Scientist: The target is a DUF2442 domain-containing protein from Bacillales, with this sequence: MRLTSVYATTSFHLIMEFNNKEYRLLNVKQFLKDDKGLLEEVRDDIDMFRTAMVDNVAGTVAWENGVDFQPEHLYSESVNIDHIFGNEGGEEHEGY

The starting binder is this nanobody: EVQLLESGGGEVQPGGSLRLSCAASGFTFKSAVLSWYRQAPGKQREWVSTILHRGTTEYAESVKGRFTISRDNAKNTLYLQMSSLRAEDTAVYYCAKLNRVSFNPDGPVEVEYYWGQGTLVTVKP

Backbone model:
Amino acid sequence: MRLTSVYATTSFHLIMEFNNKEYRLLNVKQFLKDDKGLLEEVRDDIDMFRTAMVDNVAGTVAWENGVDFQPEHLYSESVNIDHIFGNEGGEEHEGY
Amino acid sequence: EVQLLESGGGEVQPGGSLRLSCAASGFTFKSAVLSWYRQAPGKQREWVSTILHRGTTEYAESVKGRFTISRDNAKNTLYLQMSSLRAEDTAVYYCAKLNRVSFNPDGPVEVEYYWGQGTLVTVKP
């Protein structure tokens, strides 16, 4: 399981694309609701939260303060939102 | 490339003061979690102090009230102001940038740092 794209909203949500072609939404305030320290910076500081980017080596999201998560954890705690993006993936496409 | 260059070490009498500096490059300094560590001869490297992105600081119990960590985001420089120095503070002091801390449901499972080369502080007997 690998994260392939991520977008951090202004409301502390991540919109994520995984290598299985799913789009998933994570509420980071709920995901980290009881955490402290470095994780509070991700959960509570919009400027830090919006530094989120894909770490292509680890296949997950990373923030500039050094935090990342196991991608399977991000997947299990998120909800599928493919219907919003219209990414059905019903056919294989050649030429990529 | 991450670069961390410490300076300001030297010899000092007990009760004296020194300020260590760490010039940093190759990463977004203002967003980074930065630390000082030290290693005395024959001992393991030990944590001294950490400063978070928003300026929250933490200190090892052995240095609380004597050492102050600070950062200057305009100069990409981390500082450690040391006062009331004691013989047991003699060590090579390292600037450290947190590269990655990986979490799973059970907590942190991997912590990686970039390290500077170190600067020697000697407190005379």
């Amino acid at each position: 399981m690998r994260l392939t794209s991520v977008y951090a909203t202004t409301s502390f949500h991540l919109i994520m694309e995984f290598n299985n072609k799913e789009y998933r939404l994570l509420n980071v305030k709920q995901f980290l609701k009881d955490d402290k320290g470095l994780l509070e910076e991700v959960r509570d500081d919009i400027d830090m939260f919006r530094t989120a980017m894909v770490d292509n080596v680890a296949g997950t999201v990373a923030w500039e303060n050094g935090v990342d998560f196991q991608p399977e954890h991000l997947y299990s705690e998120s909800v599928n939102i493919d219907h919003i993006f219209g990414n059905e993936g019903g056919e294989e496409h050649e030429g990529y | 490339e991450v670069q961390l260059l410490e300076s300001g070490g030297g010899e000092v009498q007990p009760g004296g003061s020194l300020r260590l500096s760490c010039a940093a490059s190759g990463f977004t300094f203002k967003s980074a979690v930065l630390s000082w560590y030290r290693q005395a001869p024959g001992k393991q490297r030990e944590w001294v102090s950490t400063i978070l992105h928003r300026g929250t600081t933490e200190y090892a119990e052995s240095v609380k009230g004597r050492f102050t960590i600070s950062r200057d985001n305009a100069k990409n420089t981390l500082y450690l102001q040391m006062s009331s120095l004691r013989a047991e503070d003699t060590a090579v002091y390292y600037c450290a940038k947190l590269n990655r801390v990986s979490f799973n449901p059970d907590g942190p499972v991997e912590v990686e740092y970039y390290w500077g080369q170190g600067t020697l502080v000697t407190v005379k007997p």

Colleague: Every structure and binding outcome here is computed, and none is measured.

Scientist: Numbering each chain sequentially, what does N104→H in the binder's CDR3 do?

Colleague: Predicted binding is reduced. N104 only grazes target Q70 and H73, while the larger histidine ring rests against Q70. That closer contact does not explain the decline. The starting design remains the parent sequence, the best so far and the one that receives the next substitution.

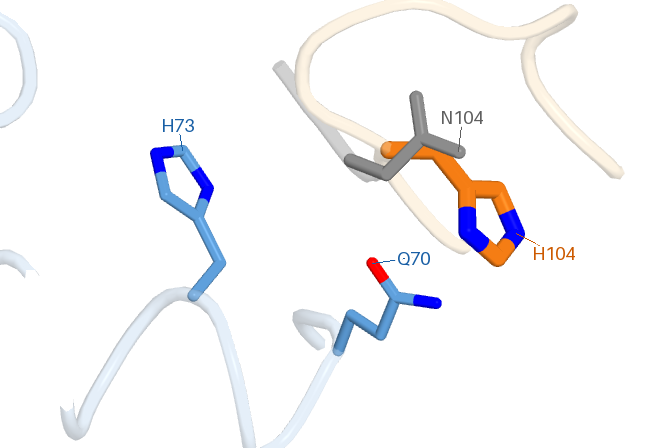
N104→H near target Q70 and H73, with the old side chain gray, the new one orange and target residues blue. In every panel, a dashed line is a polar contact in that particular model; the discussion ignores those that don't recur across predictions.

Scientist: What about F103→V together with P105→L, both in CDR3?

Colleague: Predicted affinity decreases sharply. In the parent sequence, F103 lies against target L39, V67 and F69, and its backbone hydrogen-bonds to D68 and Q70. Binder P105 leans on H73 in a target helix. The mutant cannot be placed reliably on the target. Valine may be too small to cover that hydrophobic patch, but the two substitutions cannot be judged separately.

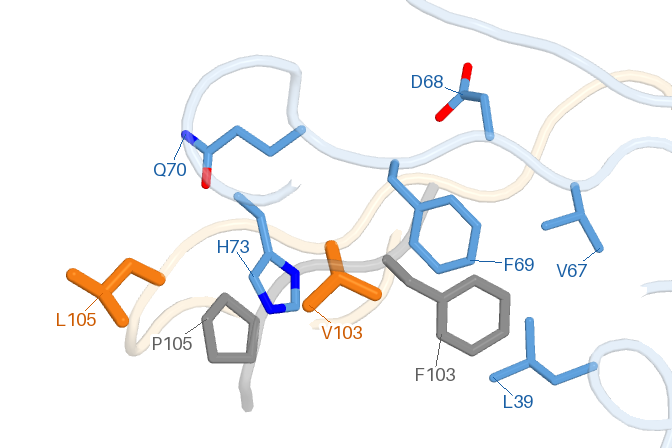
F103→V and P105→L overlaid on the parent pose, near target L39, V67, F69 and H73.

Scientist: How does R100→A fare in the same loop?

Colleague: It is computed to be strongly unfavorable. R100 lies against D68, on a target strand, and forms a salt bridge with it. Alanine has neither the reach nor the positive charge for that, and no dependable complex emerges. The charge pair probably helps anchor CDR3.

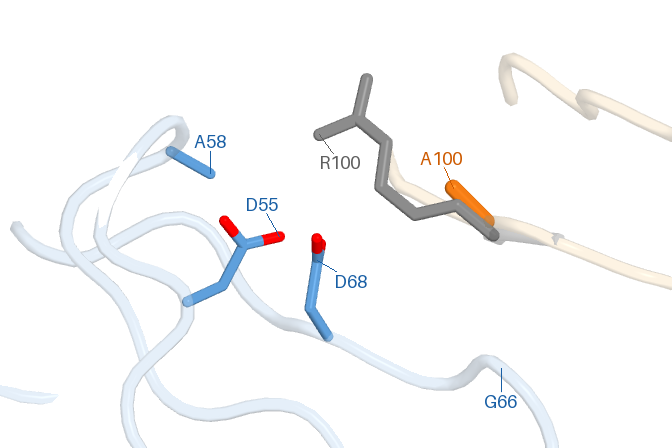
R100→A overlaid on the parent pose, with target D55, A58, G66 and D68.

Scientist: And its neighbor, V101→I?

Colleague: Predicted binding is improved, and this mutant becomes the parent sequence. Both residues touch target L38 and V67, and both make backbone hydrogen bonds to the strand at G66 and D68. Isoleucine keeps valine's beta branching, which suits an extended backbone, and adds a carbon. Since the partners stay the same, a snugger hydrophobic fit is only an inference.

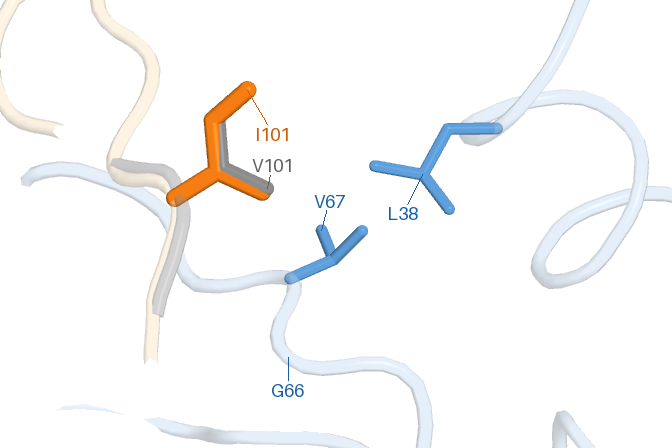
V101→I beside target L38, G66 and V67.

Scientist: Back at binder position 104, what happens with N104→L?

Colleague: That mutant is far inferior by the score. In the current parent sequence, N104 rests against Q70 in a target loop, but with leucine the binding mode becomes uncertain. Leucine is roughly similar in shape and entirely nonpolar, so it may be a poor neighbor for the glutamine, or it may favor a different CDR3 conformation.

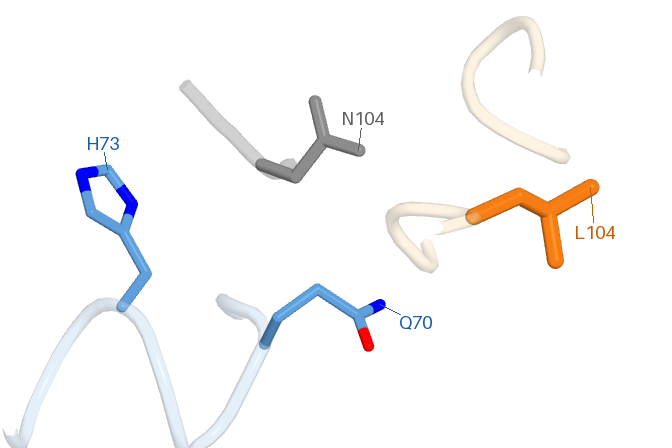
N104→L overlaid on the parent pose, near target Q70 and H73.

Scientist: What does F103→H do?

Colleague: It is predicted to diminish binding greatly. Phenylalanine fits against target L39, V67 and F69, whereas the histidine mutant has no trustworthy placement. Histidine is also aromatic, but it is smaller and more polar. This substitution comes alone, so it suggests that the patch needs hydrophobic bulk as well as a flat ring.

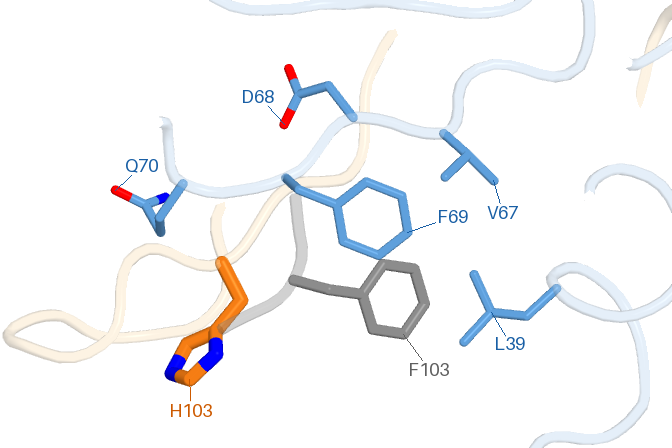
F103→H overlaid on the parent pose, with target L39, V67, D68, F69 and Q70.

Scientist: Moving to CDR1, how about T28→L?

Colleague: Predicted affinity decreases. Either side chain only brushes E64 in a target loop, and the differences appear elsewhere. Binder H53 gains a hydrogen bond to target E41, but binder R54 loses its backbone hydrogen bond to that residue, and binder N104 slips away from target Q70. The larger side chain may shift how the nanobody sits.

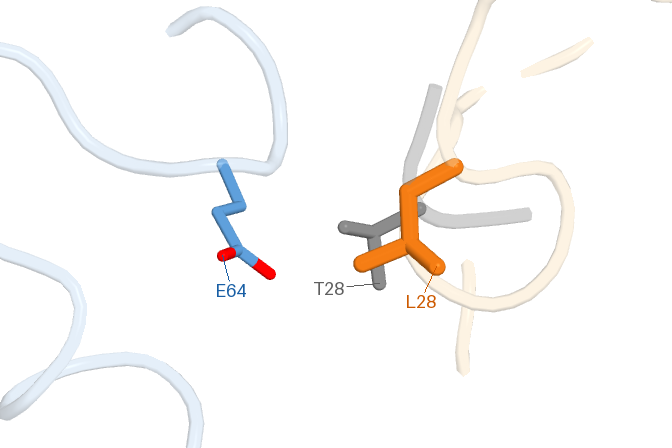
T28→L near target E64.

Scientist: What is the result of R54→S in CDR2?

Colleague: It is predicted to boost binding, so S54 joins I101 in the parent sequence. Arginine makes a salt bridge with target D45 and a backbone hydrogen bond to E41, on a target helix. Serine gives up the bridge and keeps the backbone bond, while adding a hydrogen bond and close contact with E41. A short polar group seems to serve better here than a long, flexible charged one.

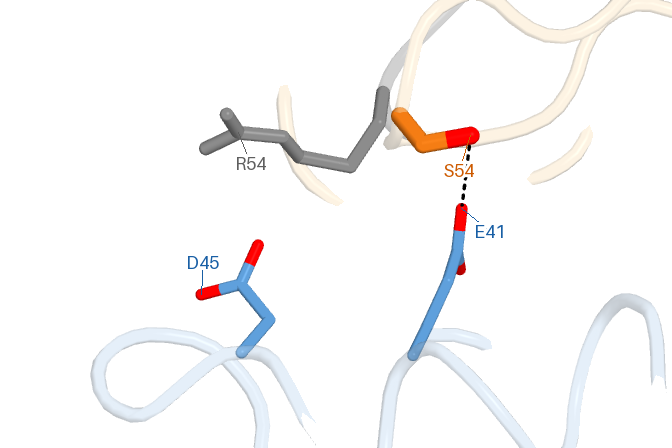
R54→S with target E41 and D45.

Scientist: And V33→I in CDR1?

Colleague: Predicted binding is greatly reduced. V33 touches target L38 and N65, while isoleucine retains only N65. Binder T28 also loses its packing with target E64, as does binder L98 with target L38. The same exchange helps at position 101, but here the extra carbon on a beta-branched side chain may push the surfaces out of alignment.

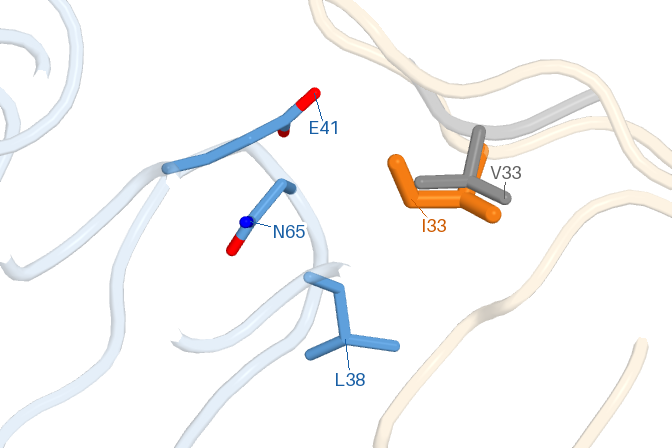
V33→I near target L38, E41 and N65.

Scientist: What happens when V33→L is combined with P105→R in CDR3?

Colleague: Predicted affinity increases substantially, and both substitutions enter the parent sequence. L33 keeps the contact with target L38 and lets go of N65, while R105 lies against target H73 as proline does. Binder V109 now meets target Q70. Meanwhile, binder L52 and I101 stop packing against target L38, and binder S54 loses its added hydrogen bond to E41.

Leucine branches farther from the backbone than isoleucine and may fit more easily, and replacing proline may let CDR3 settle differently. The contacts do not explain so large a gain, and neither substitution can be credited alone.

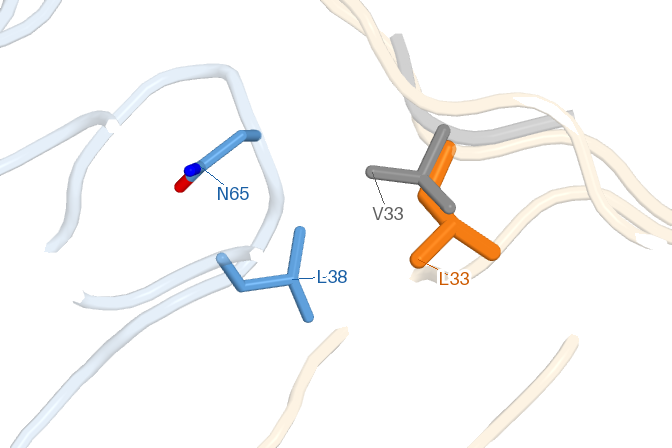
V33→L beside target L38 and N65.

Scientist: How does N104→H behave in this new background?

Colleague: It is again inferior by the score. N104 sits against target Q70, and histidine keeps that contact and adds a hydrogen bond to it. The contacts leave the decline unexplained, and they show that an added hydrogen bond need not make a better design.

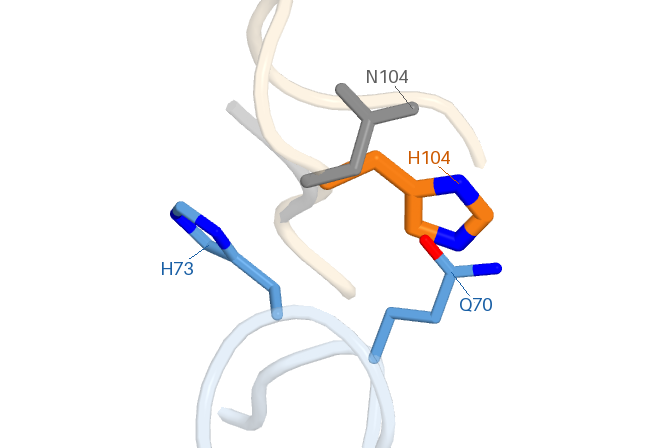
N104→H with target Q70 and H73.

Scientist: What about L98→T, near the start of CDR3?

Colleague: Predicted binding is reduced by a wide margin. L98 makes only glancing contact with target L38 and N65, yet the threonine mutant has no reliable bound arrangement. Leucine may support the loop or its hydrophobic neighbors in a way that a shorter, polar residue cannot.

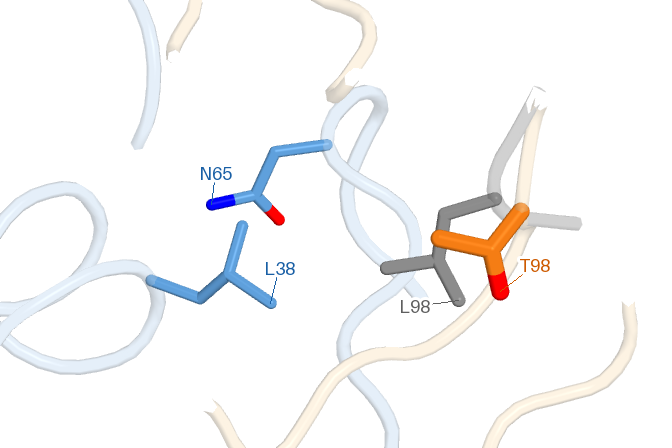
L98→T overlaid on the parent pose, near target L38 and N65.

Scientist: Farther along CDR3, what does V109→W do?

Colleague: The substitution is computed to be highly unfavorable. Valine sits against target Q70, and with tryptophan the nanobody's position becomes uncertain. The much larger indole ring may crowd that glutamine or disturb the fold of CDR3.

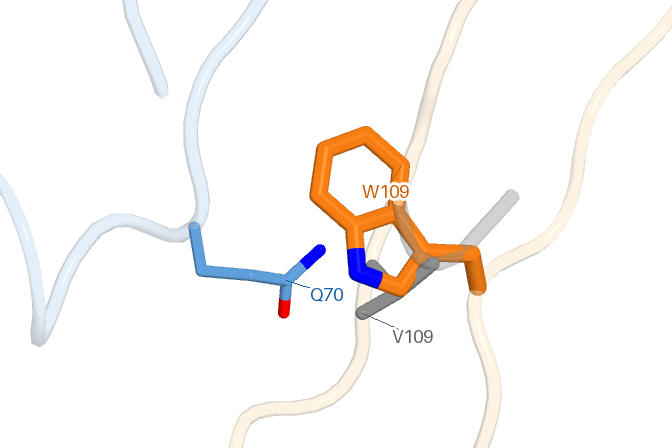
V109→W overlaid on the parent pose, beside target Q70.

Scientist: And S102→G, in the same loop?

Colleague: Predicted affinity decreases steeply. S102 hydrogen-bonds to target D68 and Q70, and it lies between binder I101 and F103, whose backbones pair with the target's. The glycine mutant yields no convincing complex. Glycine removes the hydroxyl and loosens the backbone, and either effect could undermine that pairing.

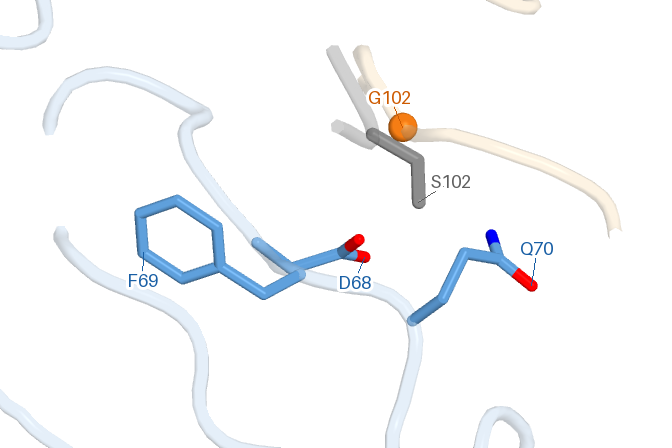
S102→G overlaid on the parent pose, with target D68, F69 and Q70.

Scientist: How does N99→T in CDR3 compare?

Colleague: Predicted binding is essentially unchanged, and the parent sequence keeps N99. Both small polar residues merely skim target G66. Binder L52 loses its packing against target E41 at no evident cost. The asparagine amide therefore seems to contribute little directly.

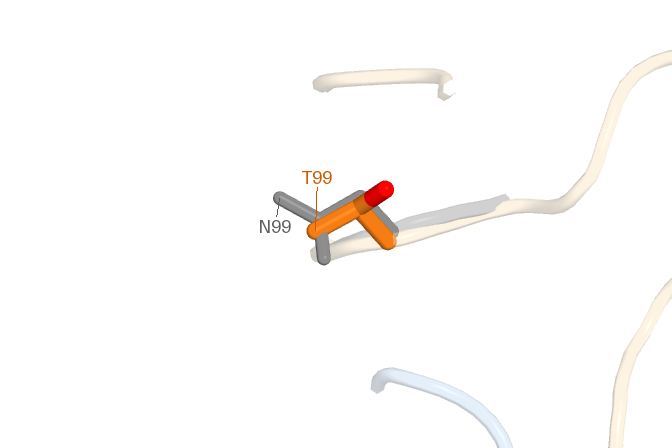
N99→T, with no target residue close enough to be drawn.

Scientist: What happens with S102→T?

Colleague: It is about level by the score, so serine stays. Threonine keeps the hydrogen bond to target D68 and loses the one to Q70, while pressing against D68, F69 and Q70. The added packing may offset the lost bond. Set beside the glycine result, this suggests that a small hydroxyl-bearing side chain suits the site.

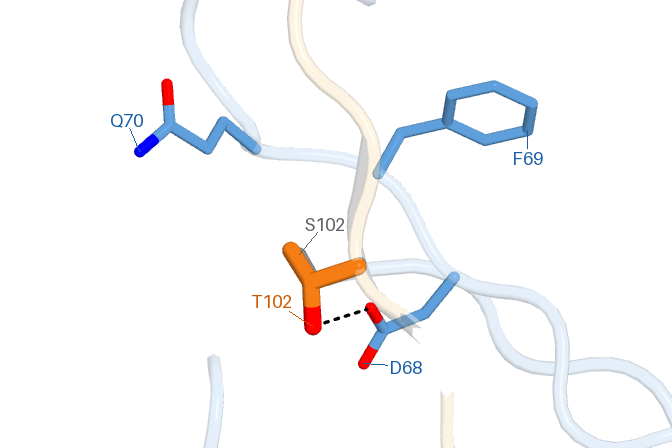
S102→T beside target D68, F69 and Q70.

Scientist: What about T28→H in CDR1 together with N99→P in CDR3?

Colleague: The pair is predicted to diminish binding severely. In the parent sequence, T28 rests on target E64 and N99 hardly reaches target G66, but the mutant cannot be positioned with confidence. Proline could distort the backbone just before binder R100, or histidine could fit poorly beside E64. This mutant does not distinguish between them.

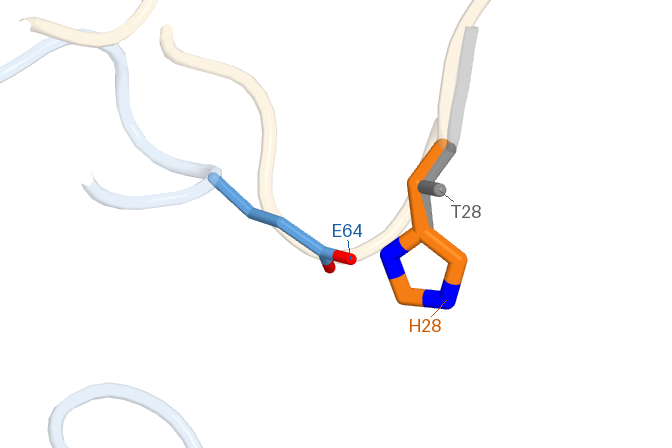
T28→H overlaid on the parent pose, near target E64.

Scientist: What does R105→H do in CDR3?

Colleague: Predicted affinity stays about the same, and R105 is retained. Arginine lies against target H73, whereas histidine scarcely reaches it. Neither that packing nor a full positive charge appears essential here, which cautions against attributing the earlier paired gain to arginine's chemistry.

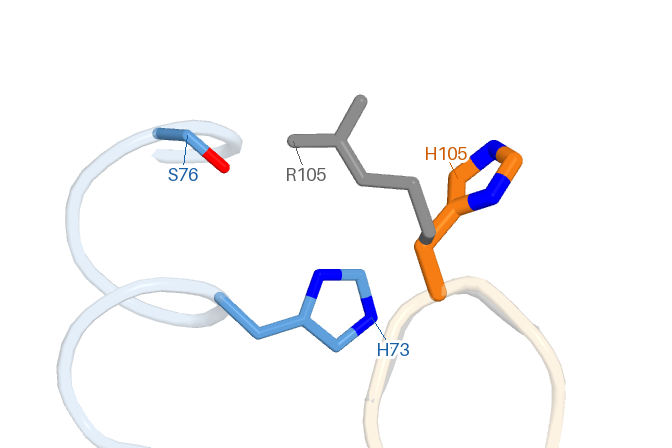
R105→H near target H73 and S76.

Scientist: And S102→D?

Colleague: Predicted binding is much reduced. Serine hydrogen-bonds to target D68 and Q70, while the aspartate mutant finds no dependable placement. Aspartate would replace a hydrogen-bond donor with a negative charge beside acidic D68, so repulsion is a likely cause. That fits with threonine being tolerated.

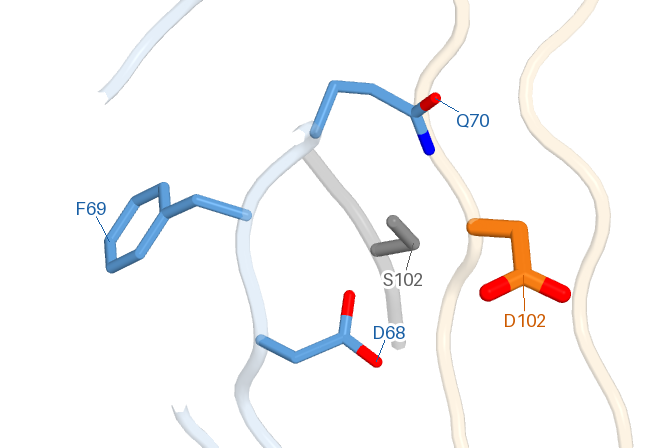
S102→D overlaid on the parent pose, with target D68, F69 and Q70.

Scientist: Which design is best overall?

Colleague: The one carrying V33→L, R54→S, V101→I and P105→R. It is far superior to the start by the score, and its interface is predicted with confidence. Its sequence is: EVQLLESGGGEVQPGGSLRLSCAASGFTFKSALLSWYRQAPGKQREWVSTILHSGTTEYAESVKGRFTISRDNAKNTLYLQMSSLRAEDTAVYYCAKLNRISFNRDGPVEVEYYWGQGTLVTVKP

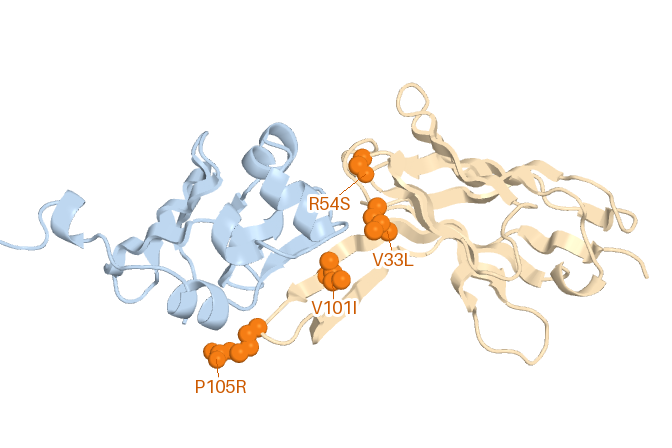
The final complex, with the target pale blue, the binder pale orange and side chains that differ from the start as orange spheres.

Scientist: So what does this target want from a binder?

Colleague: The predictions favor a CDR3 whose backbone pairs with the target from G66 to Q70. Along it, they favor positively charged R100 facing target D68, hydrophobic I101 against V67, serine or threonine at 102 bonding to D68, and the nonpolar ring of F103 over L39, V67 and F69. Near target Q70, they prefer binder N104 and compact V109.

In the other loops, the favored design puts hydrophobic L33 on target L38, a choice tested only alongside R105, and small polar T28 and S31 at target E64. Binder L52, H53 and a small polar S54 gather around target E41, with H53 also bonding to target D45. S31, L52 and H53 are never varied, so their importance rests on modelled contacts alone.

Binder positions 99 and 105 tolerate threonine and histidine, respectively. The predictions argue against alanine at 100, glycine or an acid at 102, a polar ring at 103, histidine or leucine at 104, and tryptophan at 109. They also disfavor leucine at 28, isoleucine at 33 and threonine at 98, where even a residue with little direct contact seems to matter.